# Fitting a minibinder to a PPOX class probable F420-dependent enzyme

A tryptophan on a β-strand is the most distinctive residue of this site, which also includes tyrosines and a mixture of acidic and basic side chains. The target is a PPOX class probable F420-dependent enzyme from Actinomycetes, and the binder is a helical miniprotein of 64 residues. All structures and binding effects described here are inferred by computation, not observed in experiments.

Target sequence: MTADDRHLAFLAEHRWGVLATVKRDGRPQLSNVGYAYDPAQRLFRVSVTADRAKTRNLLADPRVTLHVSSPDFWSWVAVEGTAELTPVAADPHDATVDELVAYYRGVSGEHEDWDDYRRAMVADRRLVVRFAPTHTYGQLSG

Starting binder: MIKNVKTKKEMFRLFDIIDRVEDQYFQGEDPDFDFSKYFESPEEFFEAKKELFKYMRENDVVPQ

In silico complex, binder last:
């Protein structure tokens, strides 16, 4: 299975899509997510909360698919991967929160109050889902 | 309850609420989840999602 560089370039230009995870009965669970793609590392990141279905599903079955459509619907790409999850944020200065800060900075820029952001990540029990692309498919209009 | 989103902090808070309601209530992950704690009606929920989407698109930002 190969990931197409044109598909990955498209994914690098967008910031949100539909994340599909696998439920215990094998049915997909879908949710809208923001994401970051790092082309240098070939790595996708999604910020999630420990108590959500998508997170529990990935702990049981790490297969993930992210589907992204252009706003005009004419282009779309799906990317598949196997998720790795960071530990749940437990301290405002742990490695998980450091990664969440870097994630936010990359996709949204400087936060007005990083101390508040760090505390919120712990309070929300947030973590990072990482996956490398193993397969892509889609249609690019131009 | 939910009003016009004008800041990233308000967007972050609204996204978390919507994600929690979708996960726990609409997808049925908590059958005892109290929708009325967050929204007065399905219409208010829908309008809140529209506000979130509008803010994210206009500002080219993603949820935390």
């Amino acid at each position: 299975m190969t990931a197409d560089d044109r598909h990955l370039a498209f994914l690098a230009e967008h910031r949100w899509g539909v994340l599909a995870t696998v439920k215990r009965d094998g049915r997909p669970q879908l949710s809208n997510v923001g994401y970051a793609y790092d082309p240098a590392q070939r790595l996708f990141r999604v910020s999630v909360t420990a108590d959500r279905a998508k997170t529990r599903n990935l702990l049981a079955d790490p297969r993930v698919t992210l589907h992204v459509s252009s706003p005009d619907f004419w282009s779309w790409v799906a990317v598949e991967g196997t998720a790795e999850l960071t530990p749940v944020a437990a301290d405002p200065h742990d490695a998980t929160v450091d990664e969440l800060v870097a994630y936010y900075r990359g996709v949204s820029g400087e936060h007005e109050d990083w101390d508040d952001y760090r505390r919120a990540m712990v309070a929300d029990r947030r973590l990072v889902v990482r996956f490398a692309p193993t397969h892509t498919y889609g249609q690019l209009s131009g | 309850m939910i009003k016009n989103v004008k800041t990233k902090k308000e967007m972050f808070r609204l996204f978390d609420i919507i994600d929690r309601v979708e996960d726990q209530y609409f997808q049925g992950e908590d059958p005892d989840f109290d929708f009325s704690k967050y929204f007065e009606s399905p219409e208010e929920f829908f309008e809140a999602k529209k506000e979130l989407f509008k803010y994210m698109r206009e500002n080219d930002v993603v949820p935390q």

Each design is made from the current lead, the best sequence so far, and is compared with it. The starting binder cannot be placed reliably on the target, so its contacts are unknown.

## The binder's helices and C-terminal loop

The first design makes the replacement Q24K in binder helix 1, putting a positive charge in place of a neutral amide with no known partner. It is disfavored by the calculation. The binder's position remains uncertain, so no contact explains the result.

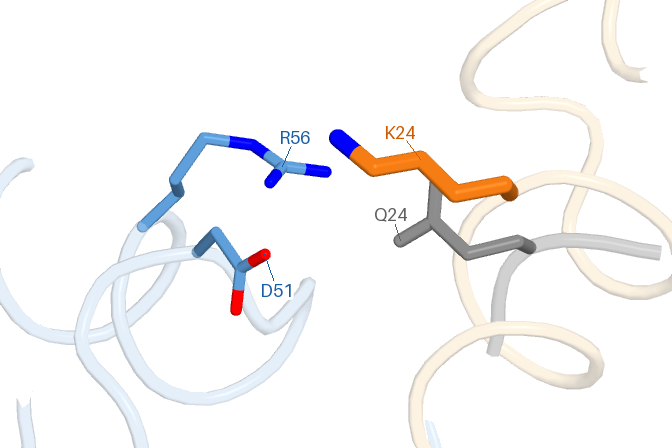
Q24K with target D51 and R56, showing the old side chain in gray, the new one in orange and target residues in blue. Only one of the repeated predictions is pictured each time, with dashes for its possible hydrogen bonds; the text counts only contacts that most of the models share.

F12Y adds a hydroxyl to a ring in helix 1, while D60L exchanges an acid in the C-terminal loop for a hydrophobic side chain. Together they give a poorer predicted binder. There is still no dependable model of the complex, and the effects of the two replacements cannot be separated.

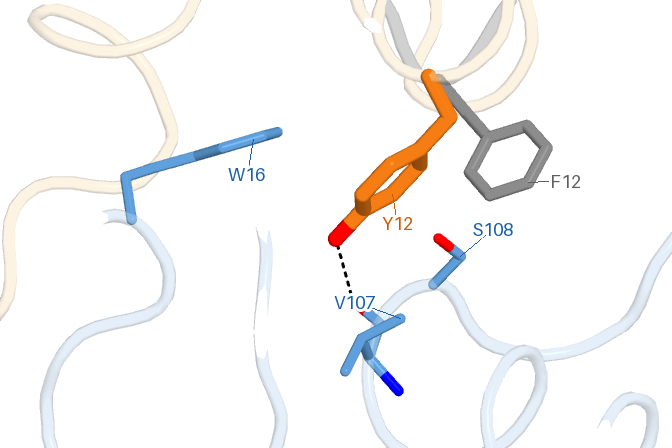
F12Y with target W16, V107 and S108, the old binder overlaid on the new pose.

K8Y trades a flexible, positive side chain in helix 1 for an aromatic one. This design is inferior by the score. Neither residue can be assigned a partner on the target, which leaves the cause open.

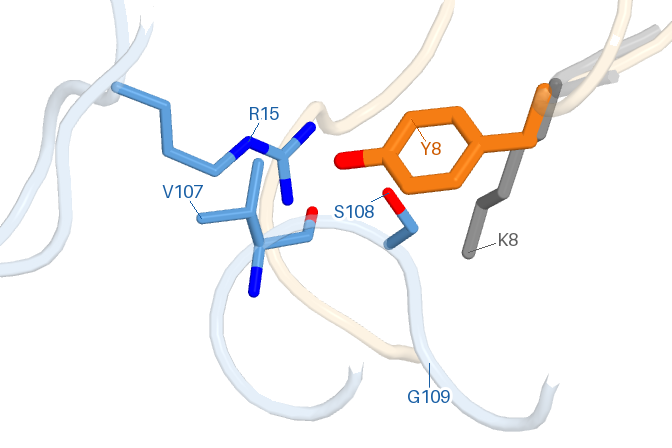
K8Y with target R15, V107, S108 and G109, the old binder overlaid on the new pose.

D60E lengthens the acid in the binder's C-terminal loop by one methylene group. Predicted binding is essentially unchanged, and the starting sequence remains the current lead. The placement is still unresolved, but the position seems to tolerate either acid.

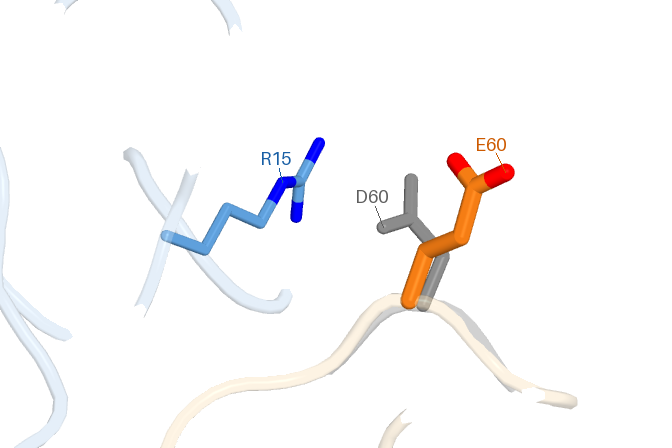
D60E with target R15.

In binder helix 2, F53N substitutes a small polar amide for a large hydrophobic ring. The change is computed to be unfavorable. No reliable contacts are available, although asparagine is a weak helix former and may support the binder's own fold less well.

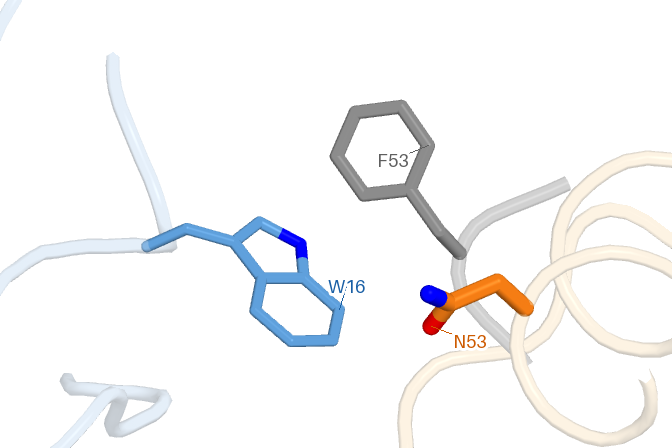
F53N with target W16.

D60G removes the loop's acidic side chain altogether. Predicted binding is reduced, again without a settled placement. Glutamate is tolerated here while the designs with glycine or leucine fall behind, which suggests a preference for negative charge, though leucine is not tested alone.

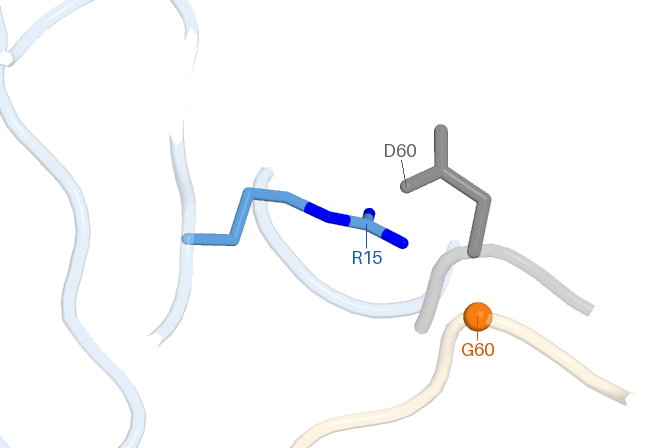
D60G with target R15.

## Along helix 1

Q27D puts a shorter, negative side chain in place of a helix 1 glutamine whose partners are undefined. The calculation disfavors it, and the starting sequence stays in place. Aspartate's low helix propensity may contribute, but the modelled complex is too uncertain to offer an explanation.

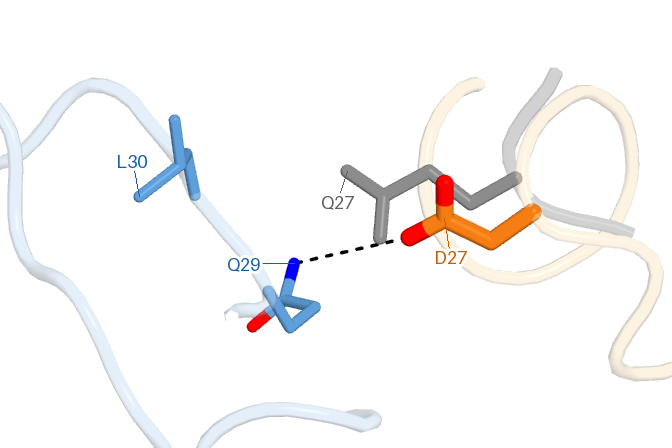
Q27D with target Q29 and L30.

The next design changes two helix 1 residues, neither with known contacts: F12Q makes an aromatic position polar, and R20E reverses a charge. The pair is favored by the calculation and becomes the current lead.

The binder now has a credible position on the target. Its E20 rests against target R52, while its Q12 only grazes target R126. An acid plausibly suits the neighborhood of R52 better than another arginine does, but removing the phenylalanine may matter too, so the credit stays with the pair.

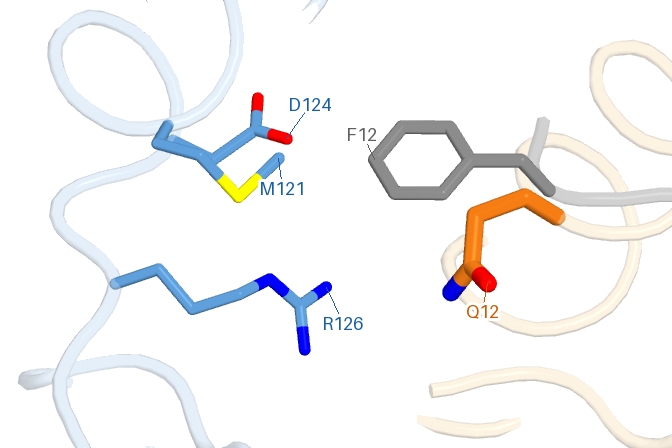
F12Q with target M121, D124 and R126.

K9N in helix 1 is combined with V61Q in the C-terminal loop. In the current lead, binder K9 forms a salt bridge with target D116, and binder V61 lightly brushes target R15. The result is a far poorer predicted binder, which can no longer be placed reliably. Asparagine has neither lysine's charge nor its reach, so the lost salt bridge is a likely contributor, although V61Q may share the responsibility.

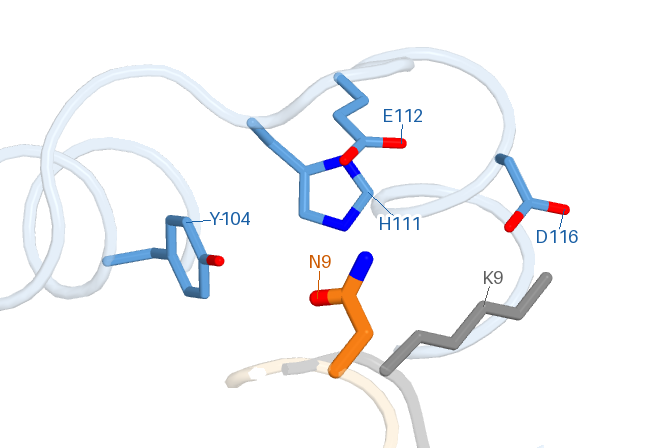
K9N with target Y104, H111, E112 and D116.

## The target's aromatic residues and the R52 to K54 stretch

Q64W replaces the binder's C-terminal residue. The glutamine lies among target S47, Y103, Y117, M121 and R126, and makes a hydrogen bond to Y117. The replacement is strongly disfavored by the calculation. The complex loses its defined arrangement, perhaps because a rigid indole cannot fit a pocket that accommodates a slender amide.

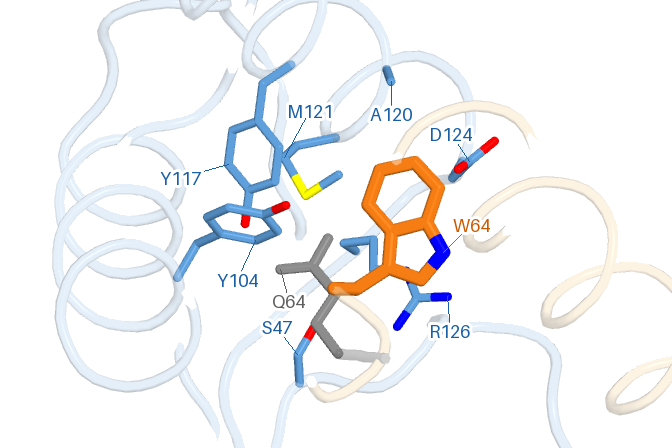
Q64W with target S47, Y104, Y117, M121 and R126 among the surrounding residues.

F53N is now made in a background where the helix 2 phenylalanine lies against target W16. Predicted binding is reduced. The asparagine keeps no consistent contact with the target, so lost aromatic packing is a reasonable inference. Since the same replacement also sets back the starting sequence, an effect on the binder's fold remains possible.

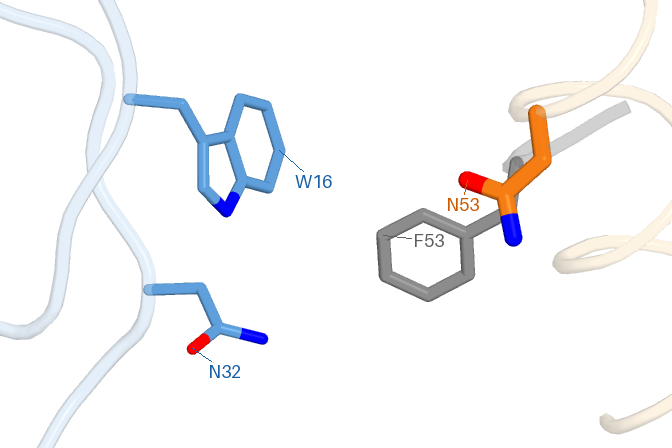
F53N with target W16 and N32.

D23E lengthens an acid in helix 1. The aspartate sits against target R52 and A53 and makes a hydrogen bond to the backbone of A53. This design is superior by the score and is carried forward.

Glutamate keeps those contacts and adds both a hydrogen bond to the backbone of target K54 and a salt bridge with its side chain. The extra methylene probably lets the carboxylate reach backbone NH groups and the lysine together. Elsewhere, binder Q27 loses its packing against target Q29, and binder F53 its packing against target W16, but the gain appears to outweigh these losses.

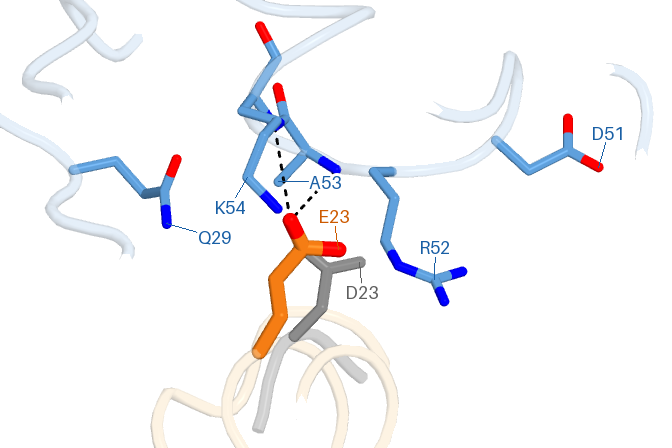
D23E with target Q29, D51, R52, A53 and K54.

Q64F places a phenyl ring at the binder's C-terminus. In the current lead, the glutamine touches target S47, Y103, Y104, Y117, M121 and R126 and retains its hydrogen bond to Y117. The replacement is computed to be unfavorable.

Phenylalanine packs only against M121 and R126, with a backbone hydrogen bond to Y117. Helix 1 is affected too: binder K8 gains contacts with target H111 and E112, and binder K9 with target D116, while binder F15 leaves target W16 and binder E23 loses its bonds to target K54. A poor fit at the terminus may therefore shift the binder enough to disturb distant interactions.

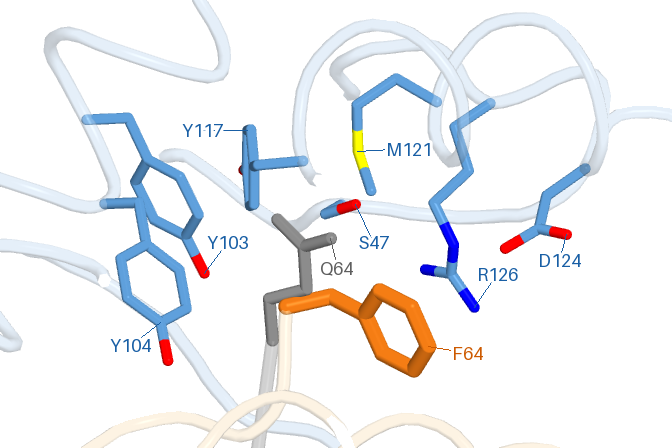
Q64F with target S47, Y103, Y104, Y117, M121, D124 and R126.

Q64D exchanges the same pocket glutamine for a shorter, charged residue. The design is inferior by the score. Aspartate still makes a hydrogen bond to target Y117 but loses the surrounding packing, so that bond alone seems insufficient. Taken with the aromatic replacements, this suggests that the pocket suits a neutral, flexible side chain of glutamine's length.

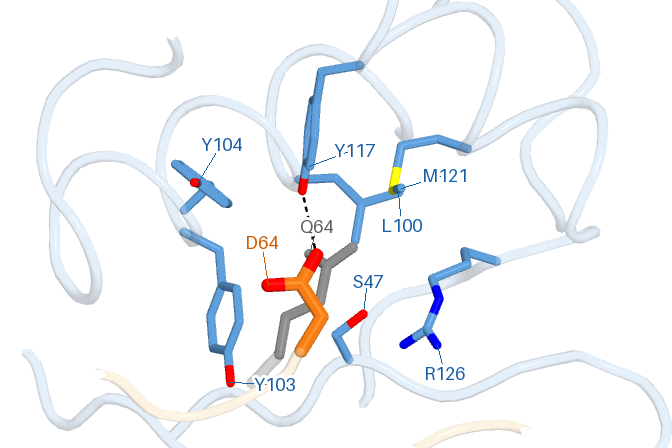
Q64D with target S47, L100, Y103, Y104, Y117, M121 and R126.

## The target's charged patch from D51 to R56

E20Q and E29Y together remove two acids from the binder. E20 in helix 1 lies against target R52, and E29, in the loop after that helix, lies against target A53. The combination is a poorer predicted binder.

Y29 keeps the contact with A53, whereas Q20 hardly reaches R52, against which binder D19 now packs. Binder E23 loses its hydrogen bond to the backbone of target K54, and binder Q64 loses its packing against target R126. Less negative charge beside target R52, K54 and R56 is a plausible cause, but neither replacement can be singled out.

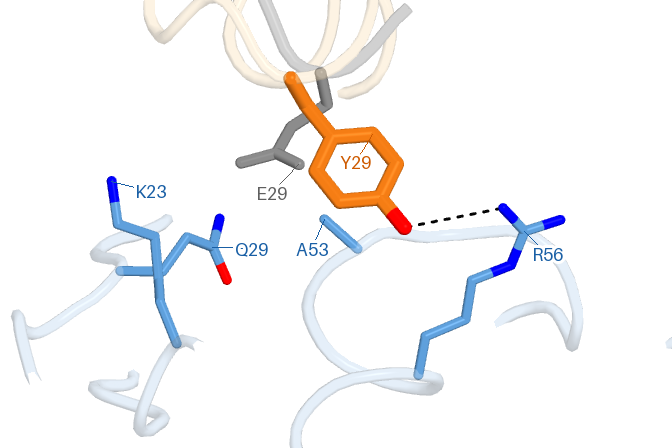
E29Y with target K23, Q29, A53 and R56.

Q24K in helix 1 is now paired with E44D in helix 2. Binder Q24 makes only a glancing contact with target D51, and binder E44 has no persistent partner on the target. Predicted binding is improved, and both replacements enter the current lead.

K24 forms a salt bridge with D51, while D44 also lacks a lasting contact. Binder F53 regains its packing against target W16. There are possible costs, since K24 lies near positive target R52 and binder E20 is now near negative target D51. The salt bridge is an attractive explanation, though a contribution from E44D cannot be excluded. Q24K alone is disfavored in the starting sequence, so its value may depend on helix 1 already being positioned beside D51.

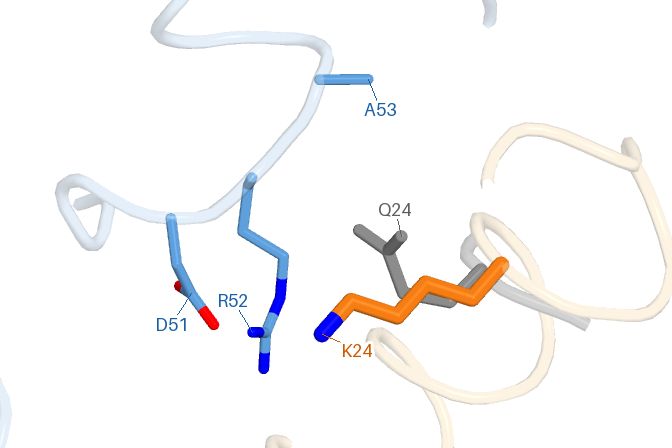
Q24K with target D51, R52 and A53.

E29D shortens the binder's loop acid, which rests against target A53, and preserves its charge. The calculation favors this design, and it becomes the current lead. Aspartate maintains the contact with A53 and adds a salt bridge with target R56, probably because the shorter side chain holds its carboxylate in a better position. Binder position 23 does better with the longer acid and position 29 with the shorter, so length has to be judged site by site.

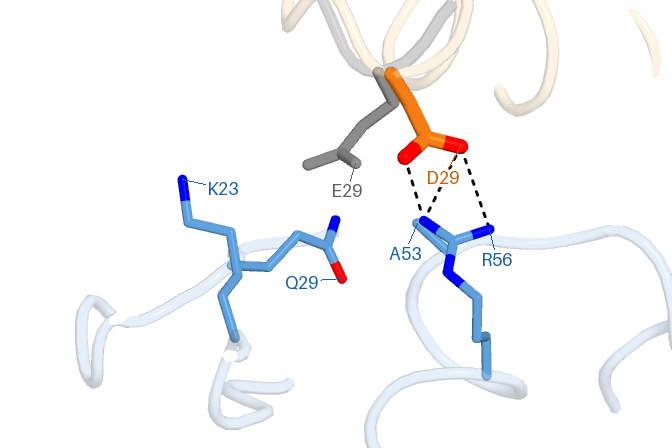
E29D with target K23, Q29, A53 and R56.

## The interface as a whole

The best design overall carries F12Q, R20E, D23E, Q24K, E29D and E44D. It is a far better predicted binder than the starting sequence, and its interface is modelled with confidence.

Final binder: MIKNVKTKKEMQRLFDIIDEVEEKYFQGDDPDFDFSKYFESPEDFFEAKKELFKYMRENDVVPQ

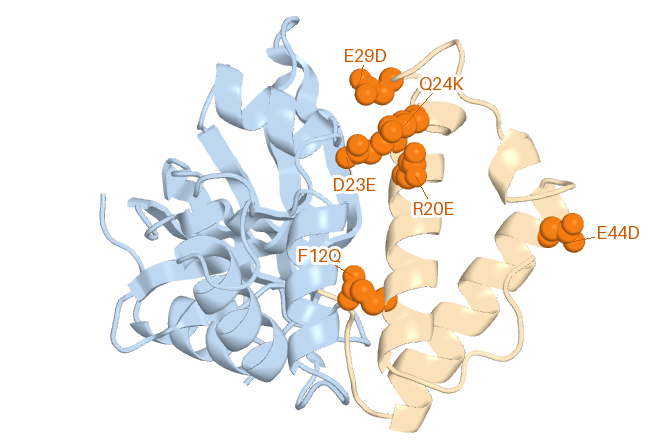
The final complex, with the target in pale blue, the binder in pale orange and side chains that differ from the start as orange spheres.

The predictions favor a binder that meets the target's basic patch with acids of suitable length. Glutamate at binder position 23 reaches target K54 and the nearby backbone, and aspartate at 29 pairs with target R56; each is supported by a single replacement. Binder D19 forms salt bridges with target R52 and K54, binder E20 lies against R52, and binder K24 answers the patch's own acid, D51. Farther along helix 1, binder K9 pairs with target D116, and binder D16 with target R126. These other roles rest on modelled contacts or paired replacements and are less certain.

Around target W16, the model places a hydrophobic cluster of binder F15, F53, M56, V62 and P63, of which only F53 is tested. In the C-terminal loop, the predictions favor an acid at position 60, which pairs with target R15 in the final model, and glutamine at 64, which combines packing with a hydrogen bond to target Y117.

The changes to avoid, by these predictions, are a bulky ring or a short acid at binder position 64, a small polar residue at 53, glycine at 60 and, more tentatively, loss of charge at 9, 20 or 29. Tyrosine at 8 and aspartate at 27 are also disfavored, although they are tested only in the starting sequence. The final model keeps long polar side chains at both positions, with binder K8 making a hydrogen bond to the backbone of target S108, and binder Q27 to target Q29 and the backbone of target L30.